# Mutating a helical minibinder against an Arthrobacter endonuclease domain

The target is an endonuclease domain-containing protein from Arthrobacter, and the sequence used may represent one domain of it.

Target sequence: MDRGAESLLETLARTYFRQAGITVEPQVYIDGVGYVDLLVEGRLIVELDGRHHGSWAQIKKDQRRNNVSVVRGYAVLRYHYDDVVHRPAQMVAEVLAVLARRPSA

Starting 77-residue minibinder: PKSRAEIKRELRELVPEAWDGMERYFRENPPEDGSDREEREREFRDEVIEVAAAMLGQGVSRELIKRELRRFIERYQ

Here is the predicted structure of the unmutated complex.
């Protein structure tokens, strides 16, 4: 079930990102992390939670993946169904803000 | 904005294979948590409709919506 729901939100989010000129790759395998929903410009992981996302087991998995991703040097943003469907401009603005930052050496 | 029923009819006309593919997918991939398969399928169909309606409301063309939905379906056939 989760794969199907992720695919639909993935499609919507990618459409908005493409319209904003953002380069995004879906379903990227990252060593140590696993498959992530979207990888933006090689450095920002965007995870998309479907409307029915929220079992305790899923939440614990999400927290672990986020920690591993950050340890491996990725920025991570996570959006729920409502964010993508009802507030896409805010999502796009936040992604652009992360992409505009350059990490301190 | 179009009604939910009107959007659903348009989606069934745009990609009739989508509904058959979704039924097959859920038949072959029953929910792991023991929840009712038919209820999960209905919830998924409702989500498809709402996502498509959001695309229309944001000015995404019918051609792009059709292409993205067809690409989505092909991943599950």
């Amino acid at each position: 079930m989760d794969r199907g729901a992720e695919s639909l939100l993935e499609t919507l989010a990618r459409t908005y990102f493409r319209q904003a000129g953002i380069t995004v790759e879906p379903q990227v395998y990252i060593d140590g992390v696993g498959y992530v929903d979207l990888l933006v410009e090689g450095r920002l992981i965007v995870e998309l939670d479907g409307r029915h996302h929220g079992s305790w087991a899923q939440i614990k998995k999400d927290q672990r993946r986020n920690n591993v991703s950050v340890v491996r040097g990725y920025a991570v943003l996570r959006y729920h169904y409502d964010d993508v469907v009802h507030r896409p401009a805010q999502m796009v603005a936040e992604v652009l803000a992360v992409l505009a930052r350059r990490p301190s050496a | 904005p179009k009604s939910r029923a009107e959007i659903k009819r348009e989606l069934r006309e745009l990609v009739p294979e989508a509904w058959d593919g979704m039924e097959r997918y859920f038949r072959e991939n029953p929910p792991e948590d023991g929840s009712d398969r038919e209820e999960r399928e209905r919830e998924f169909r409702d989500e498809v409709i709402e996502v498509a309606a959001a695309m229309l409301g944001q000015g995404v063309s019918r051609e792009l919506i059709k292409r993205e939905l067809r690409r989505f379906i092909e991943r599950y056939q």

The site comprises a helical stretch from Arg3 to Gln19, a second helical patch with Tyr81, Val84, Val85 and Pro88, and the loop residues Gln27, Arg51 and His52. All structures and outcomes here are computed by a structure prediction model, and none has been tested experimentally.

The starting design has no reliable placement on the target. Each trial mutates the running best and is compared with it.

## Trial 1: G21V/I49V/Q58N

G21V/I49V/Q58N is expected to enhance affinity and becomes the running best. The binder now docks, with Asn58 on helix 3 packing against and hydrogen bonding to target Tyr16. Neither valine makes a lasting target contact, though either could act through the fold.

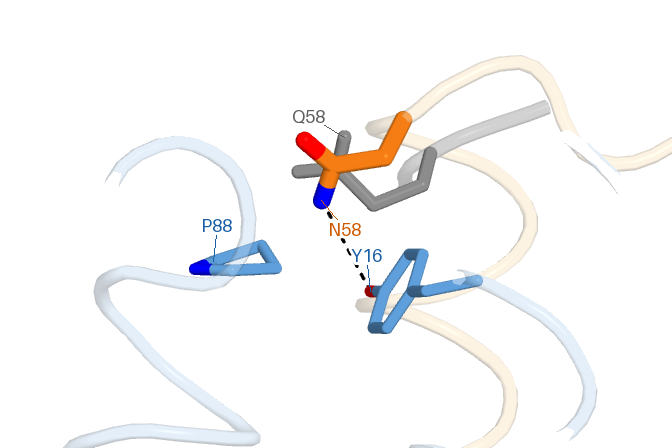
Q58N beside target Tyr16 and Pro88, with the old side chain gray, the new one orange and target residues blue. Each close-up shows one of several predicted models, with close polar atoms joined by dashes; the description keeps to bonds found in a majority of the models.

## Trial 2: L69P/F72Y

With L69P/F72Y, predicted affinity falls sharply. On binder helix 4, Leu69 grazes target Leu8 and Phe72 rests on Ser7 and Leu8, whereas the variant cannot be placed reliably. Proline lacks the amide hydrogen a helix needs, making it the likelier cause.

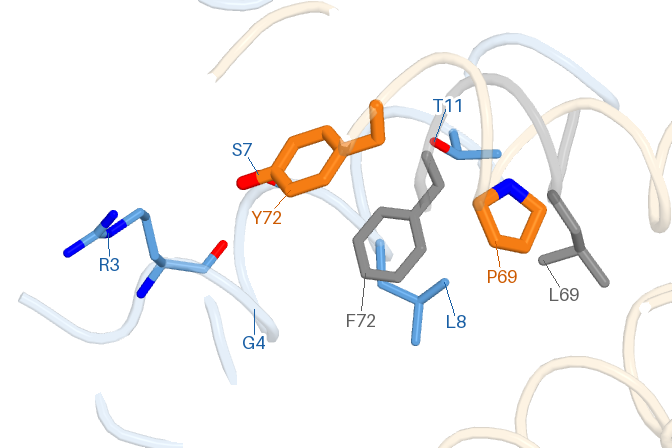
F72Y and L69P overlaid on the earlier pose, near target Ser7, Leu8 and Thr11.

## Trial 3: E50D/L69A

E50D/L69A leaves predicted affinity about level and is not kept. The shorter Asp50 retains the hydrogen bond to target Tyr81 but loses the salt bridge to Arg51 and the packing on Val85. New packing by binder Glu47 and Ala54 may compensate. Ala69 gives up only a marginal contact with target Leu8.

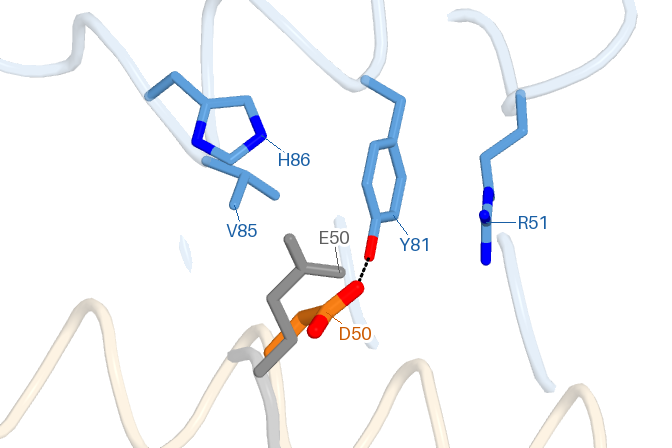
E50D with target Arg51, Tyr81 and Val85.

## Trial 4: V51A/A54S

V51A/A54S comes out ahead in the prediction and is carried forward. Both positions lie on binder helix 3. Ala54 offers only a backbone hydrogen bond to target Tyr16. Ser54 keeps it, adds hydrogen bonds to Tyr16 and the Val85 backbone, and packs on Leu12 and Val85, so a small hydroxyl appears to suit this spot.

Ala51 touches target Leu8 as well as Leu12, perhaps because the helix sits closer. Binder Met55 gains a backbone hydrogen bond to Tyr16, while contacts with target Arg3, Gly4 and Tyr81 are lost.

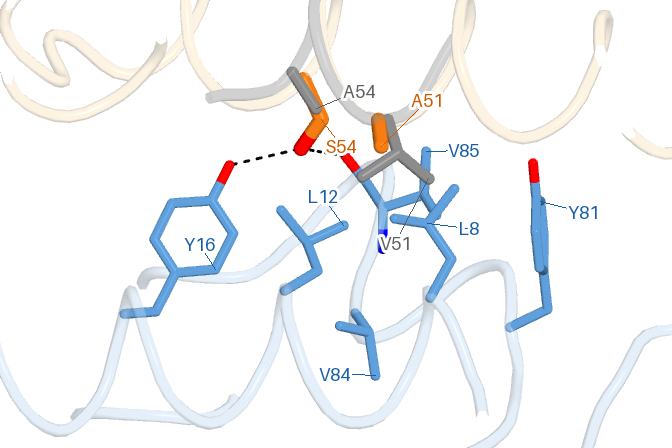
A54S and V51A with target Leu8, Leu12, Tyr16 and Val85.

## Trial 5: M55Y/R75K

Predicted affinity is much lower for M55Y/R75K, which has no dependable docking position. Binder Met55 lies against target Leu12 and Thr15, where a rigid ring may not fit as a flexible chain does. The variant also alters Arg75, which hydrogen bonds to the target Ala5 backbone, so the cause is uncertain.

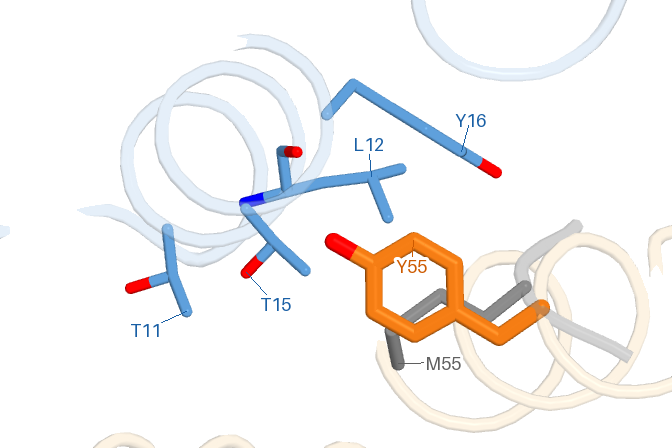
M55Y overlaid on the earlier pose, near target Leu12, Thr15 and Tyr16.

## Trial 6: L64Q/F72H

L64Q/F72H is expected to reduce affinity. Binder Leu64 packs on target Thr15, which Gln64 only brushes. His72 keeps the Leu8 contact of Phe72 and adds a hydrogen bond to Ser7, but packing on target Tyr16 and Pro88 is lost elsewhere. Making these helix 4 positions more polar probably costs more than the new bond returns.

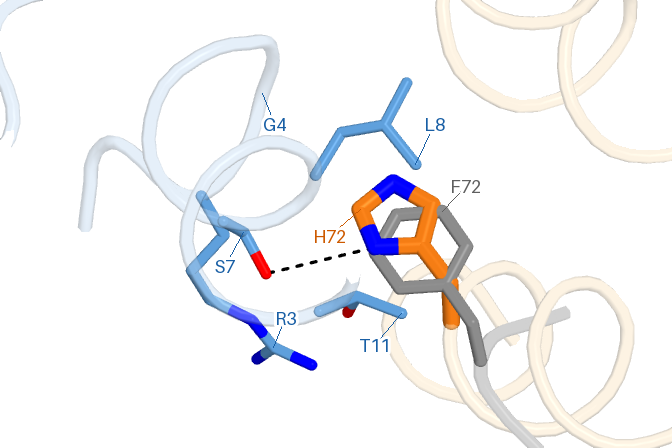
F72H with target Ser7, Leu8 and Thr11.

## Trial 7: S54A/N58H

S54A/N58H comes out far behind in the prediction, with no trustworthy binding geometry. Alanine removes the hydroxyl that serves target Tyr16 and Val85, and histidine adds bulk where Asn58 packs on Tyr16 and Pro88. Earlier designs dock with Ala54, so His58 probably contributes.

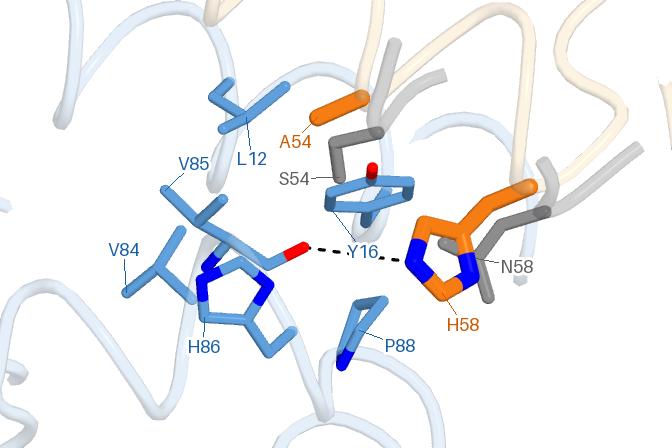
N58H and S54A with target Tyr16, Val85 and Pro88.

## Trial 8: I7V/R67E

Predicted affinity rises with I7V/R67E, the new running best. Arg67 on binder helix 4 has no lasting target contact, whereas Glu67 forms a salt bridge with target Arg18. Position 7 on helix 1 stays off the interface, which makes the charge reversal the more plausible source of the gain.

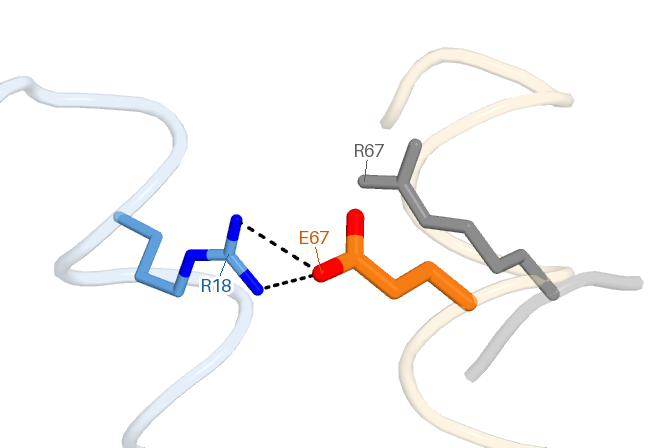
R67E with target Arg18.

## Trial 9: F44L/R75K/Y76L

Predicted affinity is higher with F44L/R75K/Y76L, and all three mutations are kept. Binder Phe44 and Tyr76 pack on target Met1, while the leucines instead lie lightly against Gly4, with Leu44 also near Ala5 and Leu8. Lys75 turns a glancing contact with target Arg3 into a backbone hydrogen bond, although it sits near the like-charged Arg14.

Binder Glu47 regains packing on Tyr81, and Asn58 trades its Pro88 contact for a backbone hydrogen bond to Gln19. The smaller side chains may let the binder settle differently. Lys75 is tolerated here, pointing to Tyr55 as the problem in trial 5.

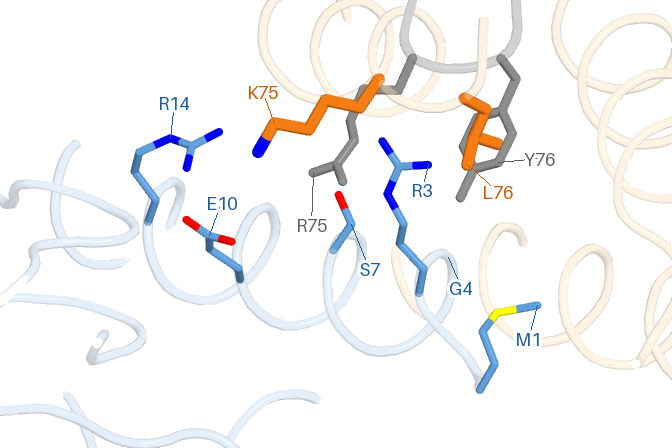
R75K and Y76L with target Met1, Arg3, Gly4 and Arg14.

## Trial 10: E47D/F72Y/K75R

E47D/F72Y/K75R makes little difference to predicted affinity, and the running best stands. Asp47 keeps the salt bridge to target Arg51 but loses its packing there and on Tyr81. Tyr72 preserves the contacts of Phe72 and hydrogen bonds to the Gly4 backbone, while Arg75 exchanges the Arg3 bond for a salt bridge with Glu10. Gains and losses may cancel. The tolerance of Tyr72 supports proline as the cause in trial 2.

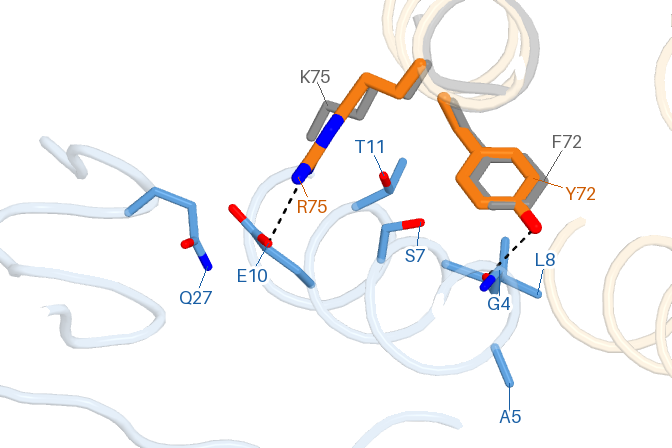
F72Y and K75R with target Gly4, Leu8, Glu10 and Thr11.

## Trial 11: R37Y/L44F/A51V

Predicted affinity holds roughly steady with R37Y/L44F/A51V, which is set aside. Binder position 37 remains off the interface, Phe44 packs more fully on target Gly4 and Ala5, and Val51 reaches Leu8 as well as Leu12. That these reversions are tolerated suggests Ser54 matters more than Ala51 in trial 4.

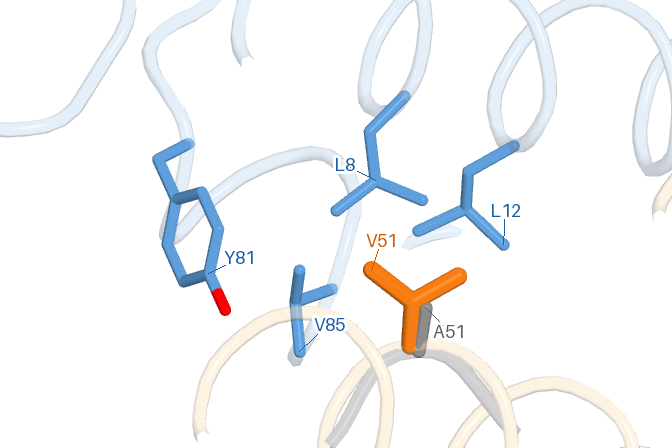
A51V with target Leu8 and Leu12.

## Trial 12: F72Q/K75R

F72Q/K75R is expected to reduce affinity greatly, and the binder loses its defined placement. The Phe72 ring covers target Gly4, Ser7, Leu8 and Thr11, a patch that a flexible, polar glutamine probably fills poorly. Arg75 is tolerated in trial 10, so suspicion falls on Gln72.

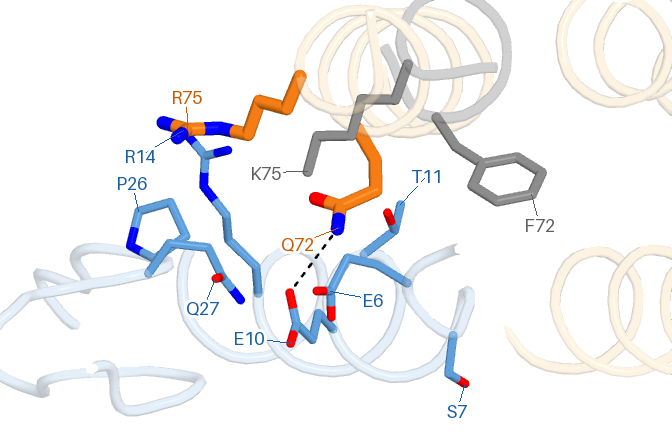
F72Q and K75R with target Ser7, Glu10, Thr11 and Arg14.

## Trial 13: S54A/R71Y

For S54A/R71Y, predicted affinity falls steeply. Ala54 keeps only the backbone hydrogen bond to target Tyr16 and loses Val85, and binder Met55 loses its own bond to Tyr16. Tyr71 packs on target Arg14 and removes a positive charge near Arg14 and Arg18, which looks favorable. The missing hydroxyl is therefore the likelier cause, though it is not tested alone.

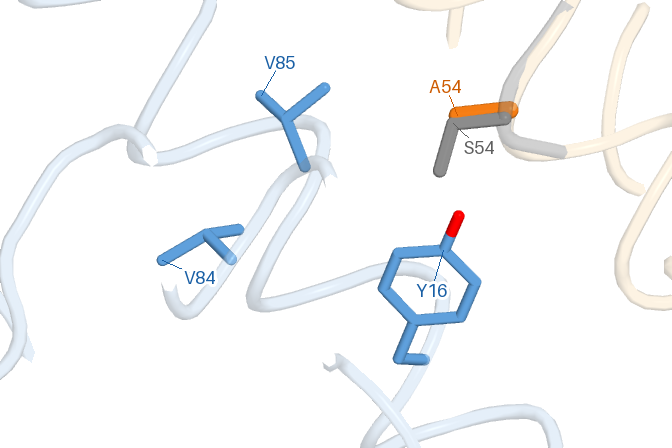
S54A with target Tyr16, Val84 and Val85.

## Trial 14: N29Q/R40A/L69R

N29Q/R40A/L69R lands far behind in the prediction and does not dock convincingly. The contacts do not explain this: binder Asn29 lies in a loop off the interface, and Arg40 and Leu69 only skim target Met1 and Leu8, respectively. A charge at position 69 might disturb the binder's own packing.

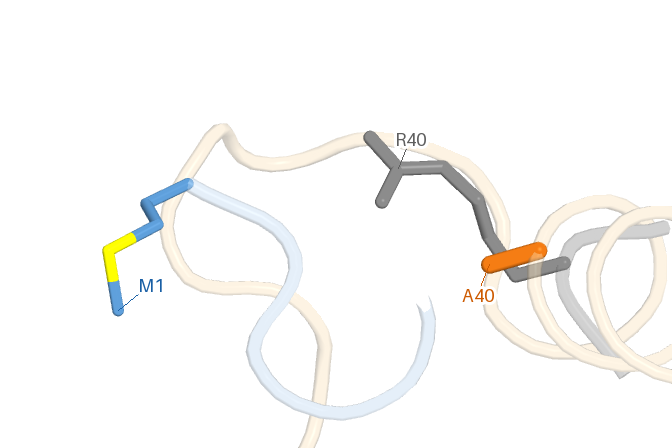
R40A with target Met1.

## Trial 15: L44K/E50P/L64R

With L44K/E50P/L64R, predicted affinity is far lower and the placement becomes uncertain. Pro50 removes the hydrogen bond to target Tyr81 and may distort binder helix 3. Lys44 and Arg64 replace leucines near target Leu8 and on Thr15, adding positive charge opposite an arginine-rich helix. Any of the three could be responsible.

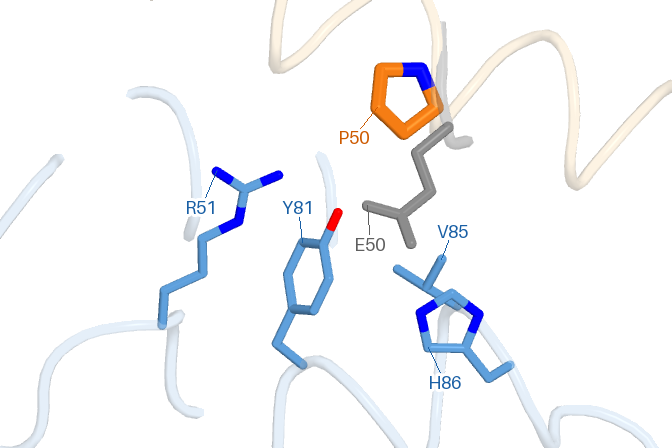
E50P with target Arg51, Tyr81 and Val85.

## Trial 16: A18L/R70E

A18L/R70E is expected to enhance affinity and is adopted. Neither position, on binder helices 2 and 4, holds a target contact before or after, so the effect appears indirect. Binder Tyr25 and Leu44 now pack on target Gly4 as Phe72 leaves it, and Tyr25 hydrogen bonds to its backbone. Leu18 may adjust helix packing, and Glu70 may improve the charge match.

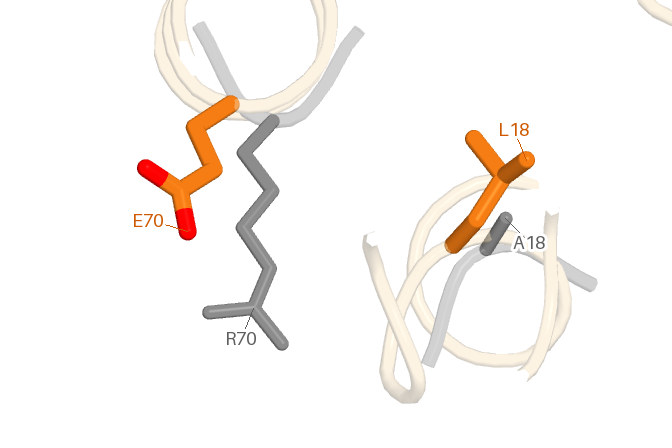
A18L and R70E, with no target residue close enough to be drawn.

## The final design

The trial 16 design is the overall best, combining the mutations from trials 1, 4, 8, 9 and 16. Its interface is confidently modelled, and its predicted affinity is far higher than that of the start.

Final sequence: PKSRAEVKRELRELVPELWDVMERYFRENPPEDGSDREERERELRDEVVEAAASMLGNGVSRELIKEELERFIEKLQ

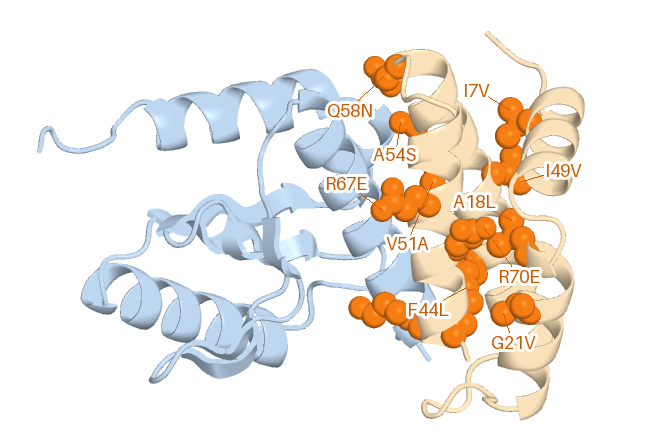
The final complex, with the target pale blue, the binder pale orange and side chains that differ from the start as orange spheres.

## What the target wants from a binder

The predictions favor an interface carried by binder helices 3 and 4. At its center, they favor the small hydroxyl of Ser54 against target Tyr16 and Val85, with Asn58 also engaging Tyr16. Along the target's first helix, they favor nonpolar side chains: leucine or phenylalanine at 44, alanine or valine at 51, Met55, Leu64, and phenylalanine or tyrosine at 72.

Around this patch, acidic residues suit the target's arginines, with binder positions 47 and 50 facing Arg51, Glu67 facing Arg18, and Glu68 facing Arg14 and Arg18. Lysine or arginine at 75 can pair with target Glu10.

The predictions argue against helical prolines, loss of the Ser54 hydroxyl, rings at 55 or 58, glutamine or histidine at 72, and polar or positive replacements for Leu44, Leu64 and Leu69. Each of these preferences is inferred from mutations made in combination.